A nanobody against a DUF916 domain-containing protein from Bacteroidota

The surface this nanobody covers runs from a long loop near the target's N-terminus, across several strands, to a tryptophan-bearing loop and a helix that carries arginines. It mixes aromatic and aliphatic side chains with charged groups and accessible backbone. Every structure and outcome described here is a model's prediction, and none has been tested experimentally.

Target sequence: MKKIILFFGFVLFGLTTYCQKVDYSLYPILDSKNGYDENLNLFYNVKLVNKSKSAITQILFEFEPTWLAGDTQLMRSQRAENTVQIKRDVNIPSGKTIVYKIYPPSEKHAVGVKLVRYSDGSFRKY

Starting nanobody: QVQLVESGGGLVQVGGSLRLSCVVSGSTFSTSYIGWYRQAPGKRREMVADINPKGIAAYAGSVKGRFTISRDNAKKTSYLQMNNVKPEDTGVYYCRLEGAARYWGQGTQVTVSS

Co-folded model of the target and the binder:
Amino acid sequence: MKKIILFFGFVLFGLTTYCQKVDYSLYPILDSKNGYDENLNLFYNVKLVNKSKSAITQILFEFEPTWLAGDTQLMRSQRAENTVQIKRDVNIPSGKTIVYKIYPPSEKHAVGVKLVRYSDGSFRKY
Amino acid sequence: QVQLVESGGGLVQVGGSLRLSCVVSGSTFSTSYIGWYRQAPGKRREMVADINPKGIAAYAGSVKGRFTISRDNAKKTSYLQMNNVKPEDTGVYYCRLEGAARYWGQGTQVTVSS
């Protein structure tokens, strides 16, 4: 009876299809506007929505250097090494929108979301 | 509120052509960078092409010479022309808008059949 070996091979194929499709339907960034504090330091007012059924409890923000005019592919790849990730604990109830103040590493970093963690223990990566 | 909607995906024969569109609303499109990314089954999402506000484009090596990215600022739309498609071009294609923040579309499926 060699059915166990065939079953193991099919399980391996199943595992490769599980974990890979990115689903942007719940991506939380709706808008962002610049602000300046009393010392004239730039911050972003990021408008975040929770379209899910569970509260958002944590966001991993990702700040990537922006494209510059005239960048080659190599220069872009080298600048990507200056990406900064910043984890923040939050409380955004289901269906709610908030404006979240966050300081970028520099004025040449655009804000994105890399991961959202929910109160039910689930998470989404972007 | 910024929204990105991709369209134009579908089934295409090897060696054929397909044009994808990304319509953007709720942003200053003309000053933003637009990118196309794809995710094949079982693989990580990868950059395919992007285009800056001045119309200067960059491409992944795997698509250079076959794909062309363009933009129409009046229509707030980016296009990805896919020519001479290969089986490895199969995947979900996502539009990304970059200004002060990054925004993503929901994706459109492209399937290359032999």

Residues are numbered sequentially along each chain, not by an antibody scheme. At the start, framework residues Gln39, Arg45, Tyr94, Trp104 and Gln106 lie along the target's long loop, between its Gln20 and Tyr27. CDR3 meets the strands, while CDR1 and CDR2 face target Trp67 and Arg76. All changes are in the nanobody, and each trial is compared with the template, the best design up to that point.

Trial 1 combines Tyr33→Asp/Ala58→Val and ranks worse. In the template, CDR1 Tyr33 rests against target Trp67 and hydrogen bonds to its backbone, while CDR2 Ala58 only grazes Trp67 and Gln73. Aspartate has no ring to offer the tryptophan, and valine adds a branch. The variant cannot be placed reliably on the target, and either change could be responsible.

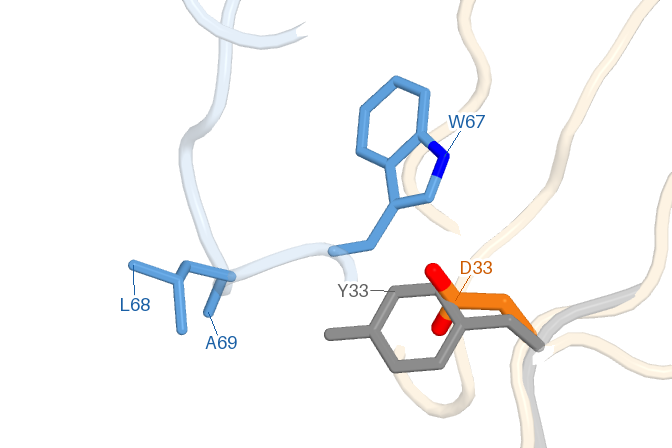
Tyr33→Asp, overlaid on the template's pose near target Trp67, Leu68 and Ala69, with the old side chain gray, the new one orange and target residues blue. Dashes in these pictures mark polar contacts in a single prediction; the discussion ignores those that don't recur across predictions.

Trial 2, Asn52→Ser/Tyr103→Leu, is expected to be a much weaker binder. CDR2 Asn52 sits at the fringe, near target Ala69 and Gly70. CDR3 Tyr103 lies against target Ile29 and Asp31 and hydrogen bonds to the backbone of Ser32, which a leucine side chain cannot do. The binding position becomes uncertain, and this pair alone does not show which change matters.

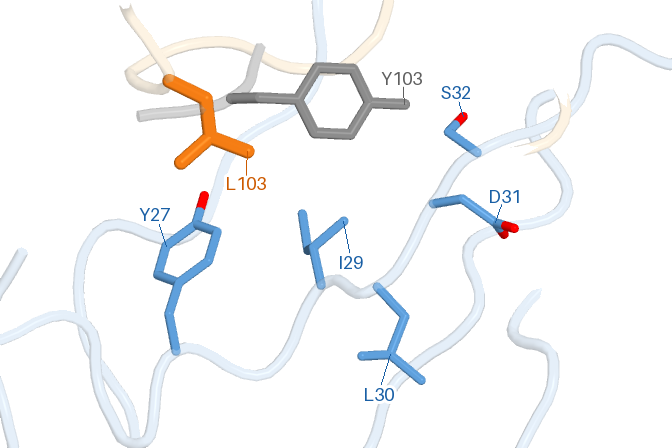
Tyr103→Leu beside target Ile29, Leu30, Asp31 and Ser32.

Trial 3 makes the single change Ala58→Asn, a large predicted loss. A bigger, polar side chain replaces a methyl group at the edge of target Trp67 and Gln73, and the model no longer settles on a pose. So light an original contact does not explain the result.

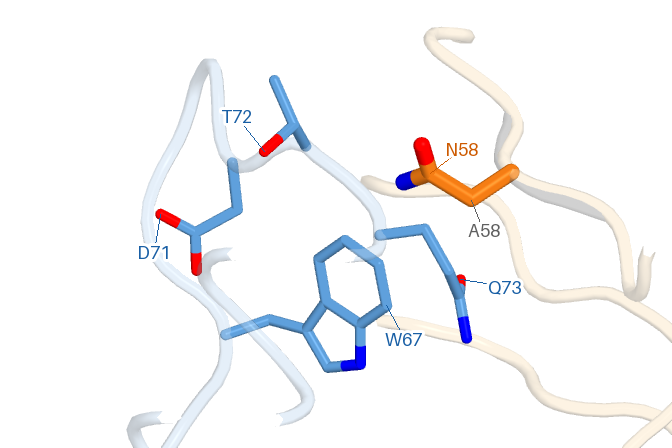
Ala58→Asn, overlaid on the template's pose near target Trp67, Asp71, Thr72 and Gln73.

With Tyr33→Arg in trial 4, the modelled interaction gets much weaker. No dependable pose emerges. A flexible, charged chain is probably a poor substitute for the ring against target Trp67, especially with the target's own arginines in this region.

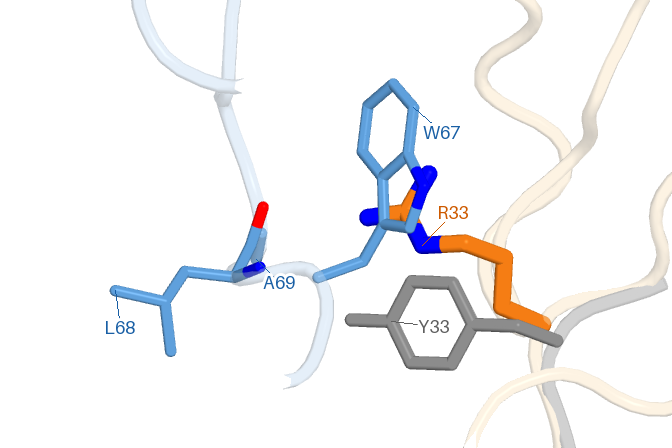
Tyr33→Arg, overlaid on the template's pose near target Trp67, Leu68 and Ala69.

Trial 5 takes Asn52→Ser on its own and ranks far worse. The placement is again unreliable, although the asparagine only brushes target Ala69 and Gly70, so the contacts offer little explanation. This change is enough to produce a loss like that of trial 2, which therefore says little about Tyr103.

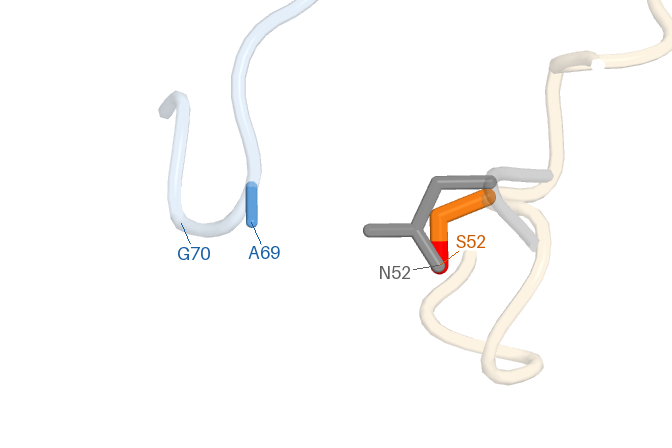
Asn52→Ser, overlaid on the template's pose near target Ala69 and Gly70.

In trial 6, Glu98→Ala/Arg102→Gly is predicted to be strongly deleterious. CDR3 Glu98 touches target Ala110. Arg102 lies against target Glu64 and Gly112, forms a salt bridge with Glu64, and makes hydrogen bonds involving the backbone with Tyr27 and Val111. The pair strips away side-chain surface, and glycine may also loosen the loop. The model finds no convincing arrangement for the complex.

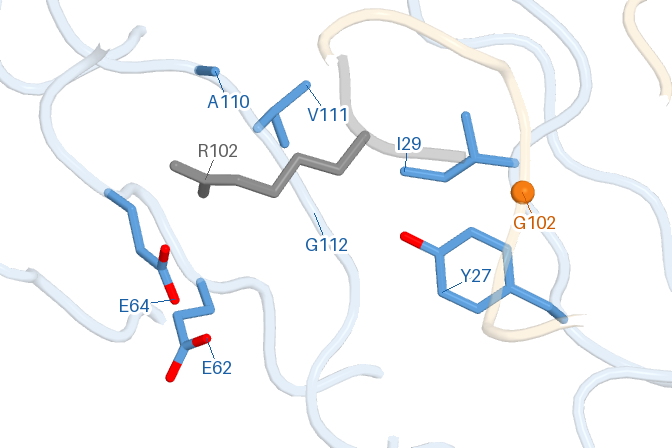
Arg102→Gly, overlaid on the template's pose near target Tyr27, Glu64, Val111 and Gly112.

Trial 7, Ala100→Asp/Tyr103→Lys, brings a large predicted loss. CDR3 Ala100 touches target Tyr44 and pairs its backbone with that of Val111. The changes put charges against target Tyr44 and Ile29 and remove the ring of Tyr103. Either could be costly, but with the pose undetermined this remains an inference.

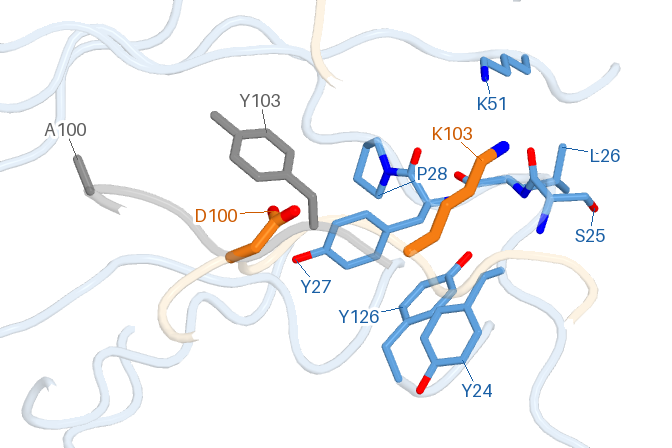
Ala100→Asp/Tyr103→Lys, overlaid on the template's pose, with target Tyr24, Ser25, Leu26, Tyr27 and Pro28 among the residues drawn.

Trial 8 introduces Glu98→Ile/Tyr103→Met, and the modelled interaction gets far weaker. Isoleucine might seem suited to target Ala110, and methionine to Ile29, but methionine cannot reproduce the tyrosine's flat ring or its hydrogen bond to target Ser32. The variant has no well-defined pose, and the effects of the changes cannot be separated.

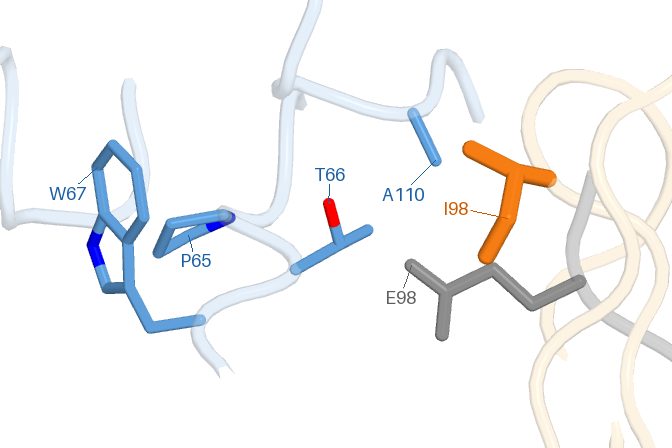
Glu98→Ile beside target Pro65, Thr66, Trp67 and Ala110.

Ala100→Ser/Arg102→Gly, in trial 9, ranks much worse. Serine adds a hydroxyl near target Tyr44, and glycine removes the side chain that meets target Glu64 and Gly112. The docking is uncertain. Glycine at 102 is shared with trial 6, which makes it a suspect, though neither trial isolates it.

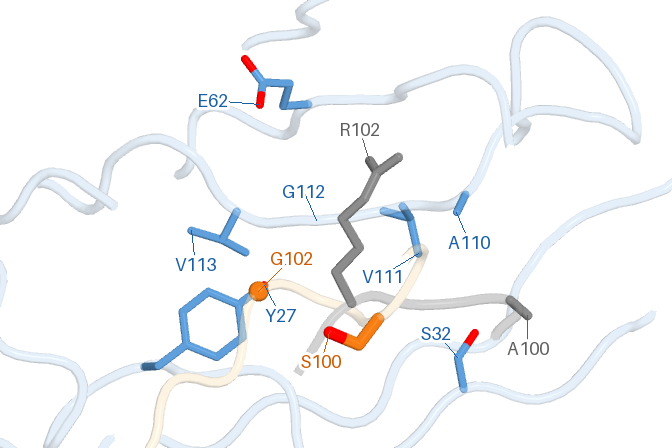
Ala100→Ser/Arg102→Gly, overlaid on the template's pose near target Ser32, Ala110, Val111 and Gly112.

Trial 10 is Asn52→Trp, which is expected to be a far weaker binder. The large ring yields no trustworthy pose against the target loop containing Ala69 and Gly70. Since both a smaller and a larger residue fare badly, asparagine may help shape CDR2, something its marginal target contacts would not reveal.

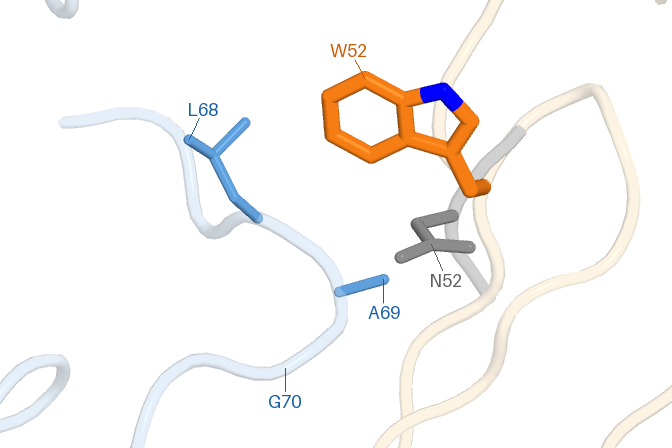
Asn52→Trp beside target Leu68, Ala69 and Gly70.

For trial 11, Gly99→Asp/Tyr103→Leu, the outcome is a large predicted loss. CDR3 Gly99 only skims target Ala110, but aspartate there adds charge and restricts the backbone. Leucine again gives up the hydrogen bond from Tyr103 to target Ser32. The pose is unresolved, and both changes may contribute.

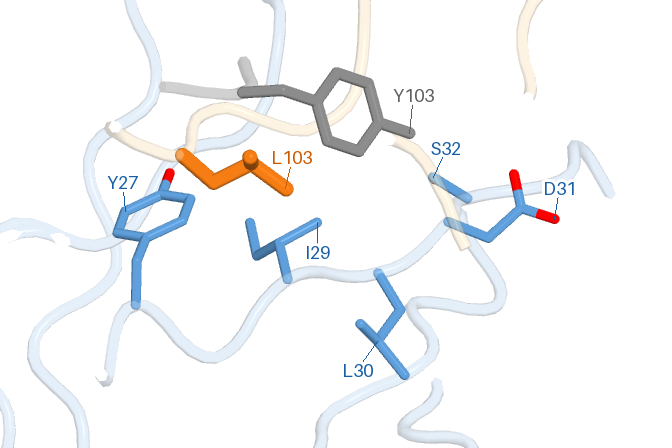
Tyr103→Leu, overlaid on the template's pose near target Ile29, Leu30, Asp31 and Ser32.

Trial 12 makes the single change Arg102→Phe and ranks far better. Position 102 loses its salt bridge with target Glu64, but it still lies against Glu64 and Gly112, now also against Ala110 and Val111, and keeps its hydrogen bonds with Tyr27 and Val111. Nearby, nanobody Glu98 gains contact with target Thr66, and Ala101 with target Val111. Covering this partly nonpolar strand surface with a ring appears to be worth more than the charge pair. This design becomes the template.

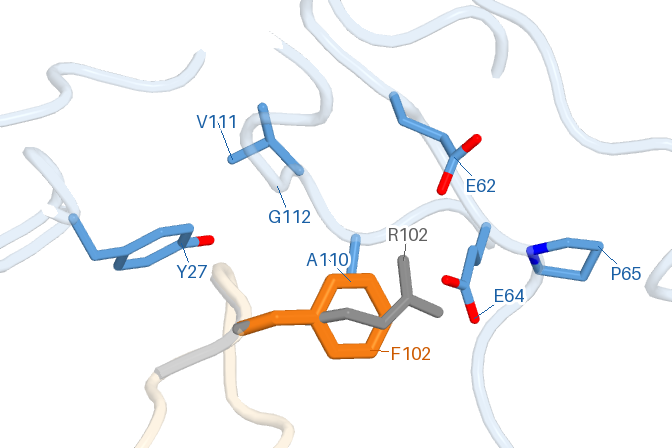
Arg102→Phe among target Tyr27, Glu64, Ala110, Val111 and Gly112.

Trial 13 applies Tyr33→Arg to the new template and is predicted to be deleterious. The arginine gives up both the ring contact and the hydrogen bond with target Trp67, touching Ala69 instead and coming close to the like charge of Arg79. The salt bridge from nanobody Asp50 to target Arg76 also goes, as do the contacts of Glu98 with target Thr66 and Ala101 with target Ile29. Lost packing and charge repulsion are plausible causes, consistent with trial 4.

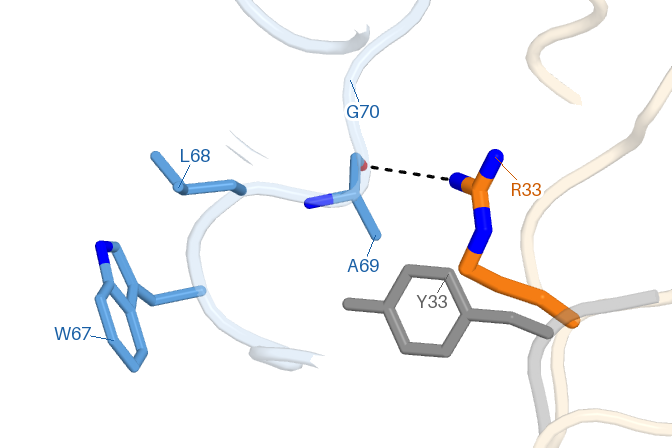
Tyr33→Arg beside target Trp67, Leu68, Ala69 and Gly70.

With Tyr33→Phe/Ala100→Phe in trial 14, the modelled interaction gets much stronger. Phe33 loses the hydrogen bond to target Trp67 but stays against that residue and adds Leu68. Phe100 keeps the contact with target Tyr44 and the backbone pairing with Val111, and reaches further to Ser32, Lys33 and Asn34. New hydrogen bonds join nanobody Ala101 and Tyr103 to target Ser32, and the backbone of framework Gly42 to that of target Cys19, while Phe102 loses touch with target Gly112. Broader coverage by the rings may explain the gain, though neither change is tested alone. Both are carried forward in the template.

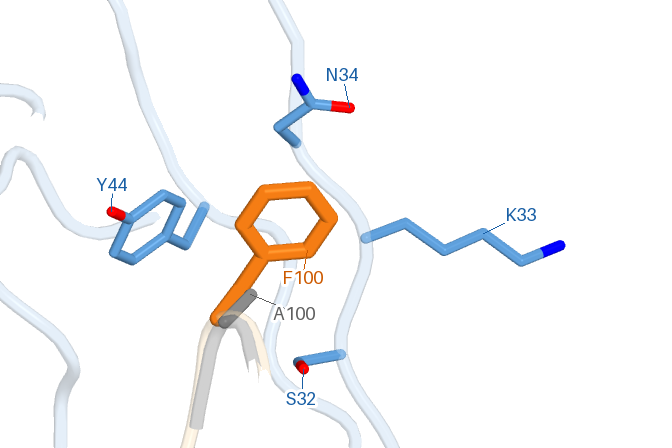
Ala100→Phe beside target Ser32, Lys33, Asn34 and Tyr44.

Trial 15, Ile56→Leu/Tyr103→Ala, is expected to be a much weaker binder. CDR2 Ile56 has only a glancing contact with target Gly70, whereas Tyr103 now covers target Ile29, Leu30 and Asp31 and hydrogen bonds to both the backbone and side chain of Ser32. The variant cannot be positioned with any certainty. Removing the tyrosine is the likelier cause, although fringe changes in CDR2 have also been costly.

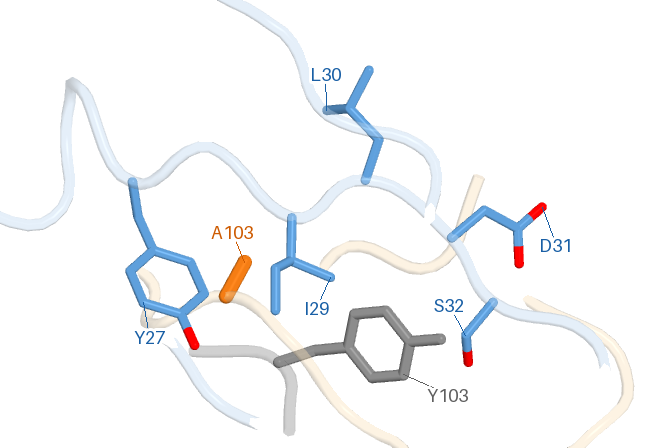
Tyr103→Ala, overlaid on the template's pose near target Ile29, Leu30, Asp31 and Ser32.

In trial 16, Phe100→Arg ranks worse. The backbone pairing with target Val111 survives, but the contacts with Ser32, Lys33, Asn34 and Tyr44 disappear, along with the hydrogen bonds from nanobody Ala101 and Tyr103 to target Ser32. This isolates the value of the ring over arginine, and suggests that it both covers the patch and steadies its CDR3 neighbours.

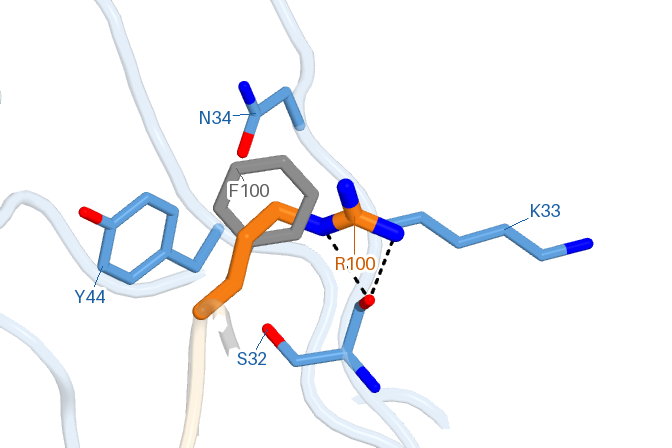
Phe100→Arg beside target Ser32, Lys33, Asn34 and Tyr44.

Trial 17 is Tyr103→Phe, a large predicted loss. The ring still lies on target Ile29, Leu30 and Asp31, but without the hydroxyl the hydrogen bonds to Ser32 are gone. Nanobody Phe100 also loses contact with target Ser32 and Lys33, and Gly42 loses its bond to target Cys19. The hydroxyl thus appears to anchor this part of CDR3, which fits the poor showing of every other variant lacking Tyr103.

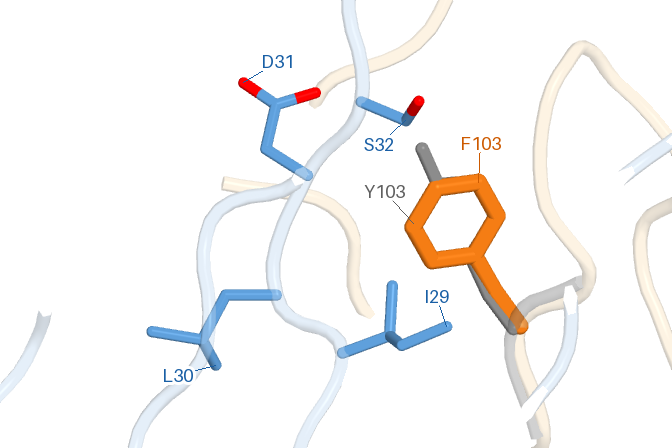
Tyr103→Phe beside target Ile29, Leu30, Asp31 and Ser32.

Trial 18 combines Phe33→Trp/Phe100→Lys and is predicted to be strongly deleterious. Trp33 stays against target Trp67 but trades Leu68 for Asp71. Lys100 keeps only the contact with target Asn34 and the backbone pairing with Val111. The hydrogen bonds from nanobody Ala101 and Tyr103 to target Ser32 vanish, while Gln106 picks up a contact with target Ser25. The pattern at position 100 resembles trial 16, but the tryptophan's share of the loss is unknown.

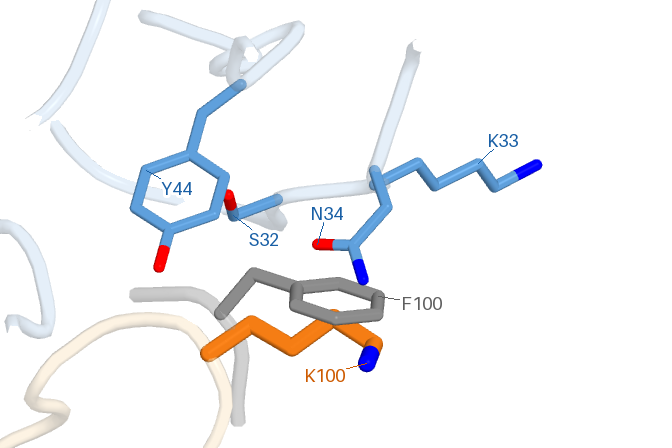
Phe100→Lys beside target Ser32, Lys33, Asn34 and Tyr44.

The best design overall is that of trial 14, carrying Tyr33→Phe/Ala100→Phe/Arg102→Phe. It ranks far better than the starting nanobody, and its interface is predicted with confidence.

Final nanobody: QVQLVESGGGLVQVGGSLRLSCVVSGSTFSTSFIGWYRQAPGKRREMVADINPKGIAAYAGSVKGRFTISRDNAKKTSYLQMNNVKPEDTGVYYCRLEGFAFYWGQGTQVTVSS

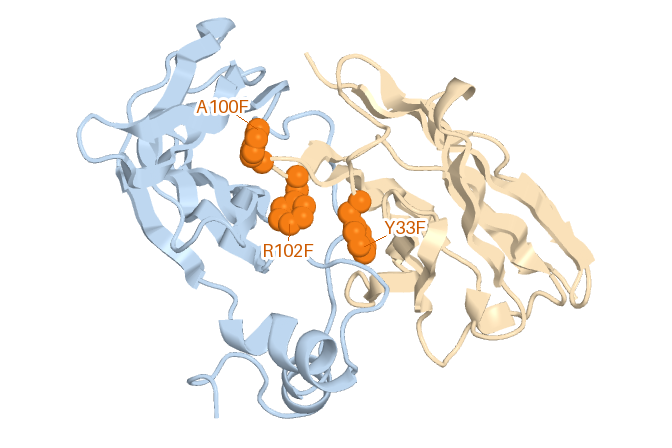
The whole final complex, with the target pale blue, the nanobody pale orange and the side chains that differ from the start as orange spheres.

The predictions favor an aromatic CDR3 laid across the target's strands. They favor phenylalanine at nanobody position 100, covering target Ser32 to Asn34 and Tyr44, and at 102, against target Glu64, Ala110 and Val111, with both residues pairing their backbones with Val111. At 103 they favor tyrosine, whose hydroxyl reaches target Ser32. Position 33 appears to want a ring against target Trp67: phenylalanine is in the best design, though its advantage over tyrosine is not isolated.

Around this core, nanobody Asp50 and Arg96 form salt bridges with target Arg76 and Glu64, Val2 pairs with target Leu30, and Gln39, Gly42, Arg45, Tyr94 and Trp104 hold the target's long loop. These positions are never varied, so their importance is inferred from contacts alone. The predictions argue against charged residues at 33 and 100, against losing the hydroxyl at 103 and, less directly, against glycine at 102. They also favor keeping Asn52 and Ala58, where the replacements tried on the starting design fare badly despite how little these residues touch the target.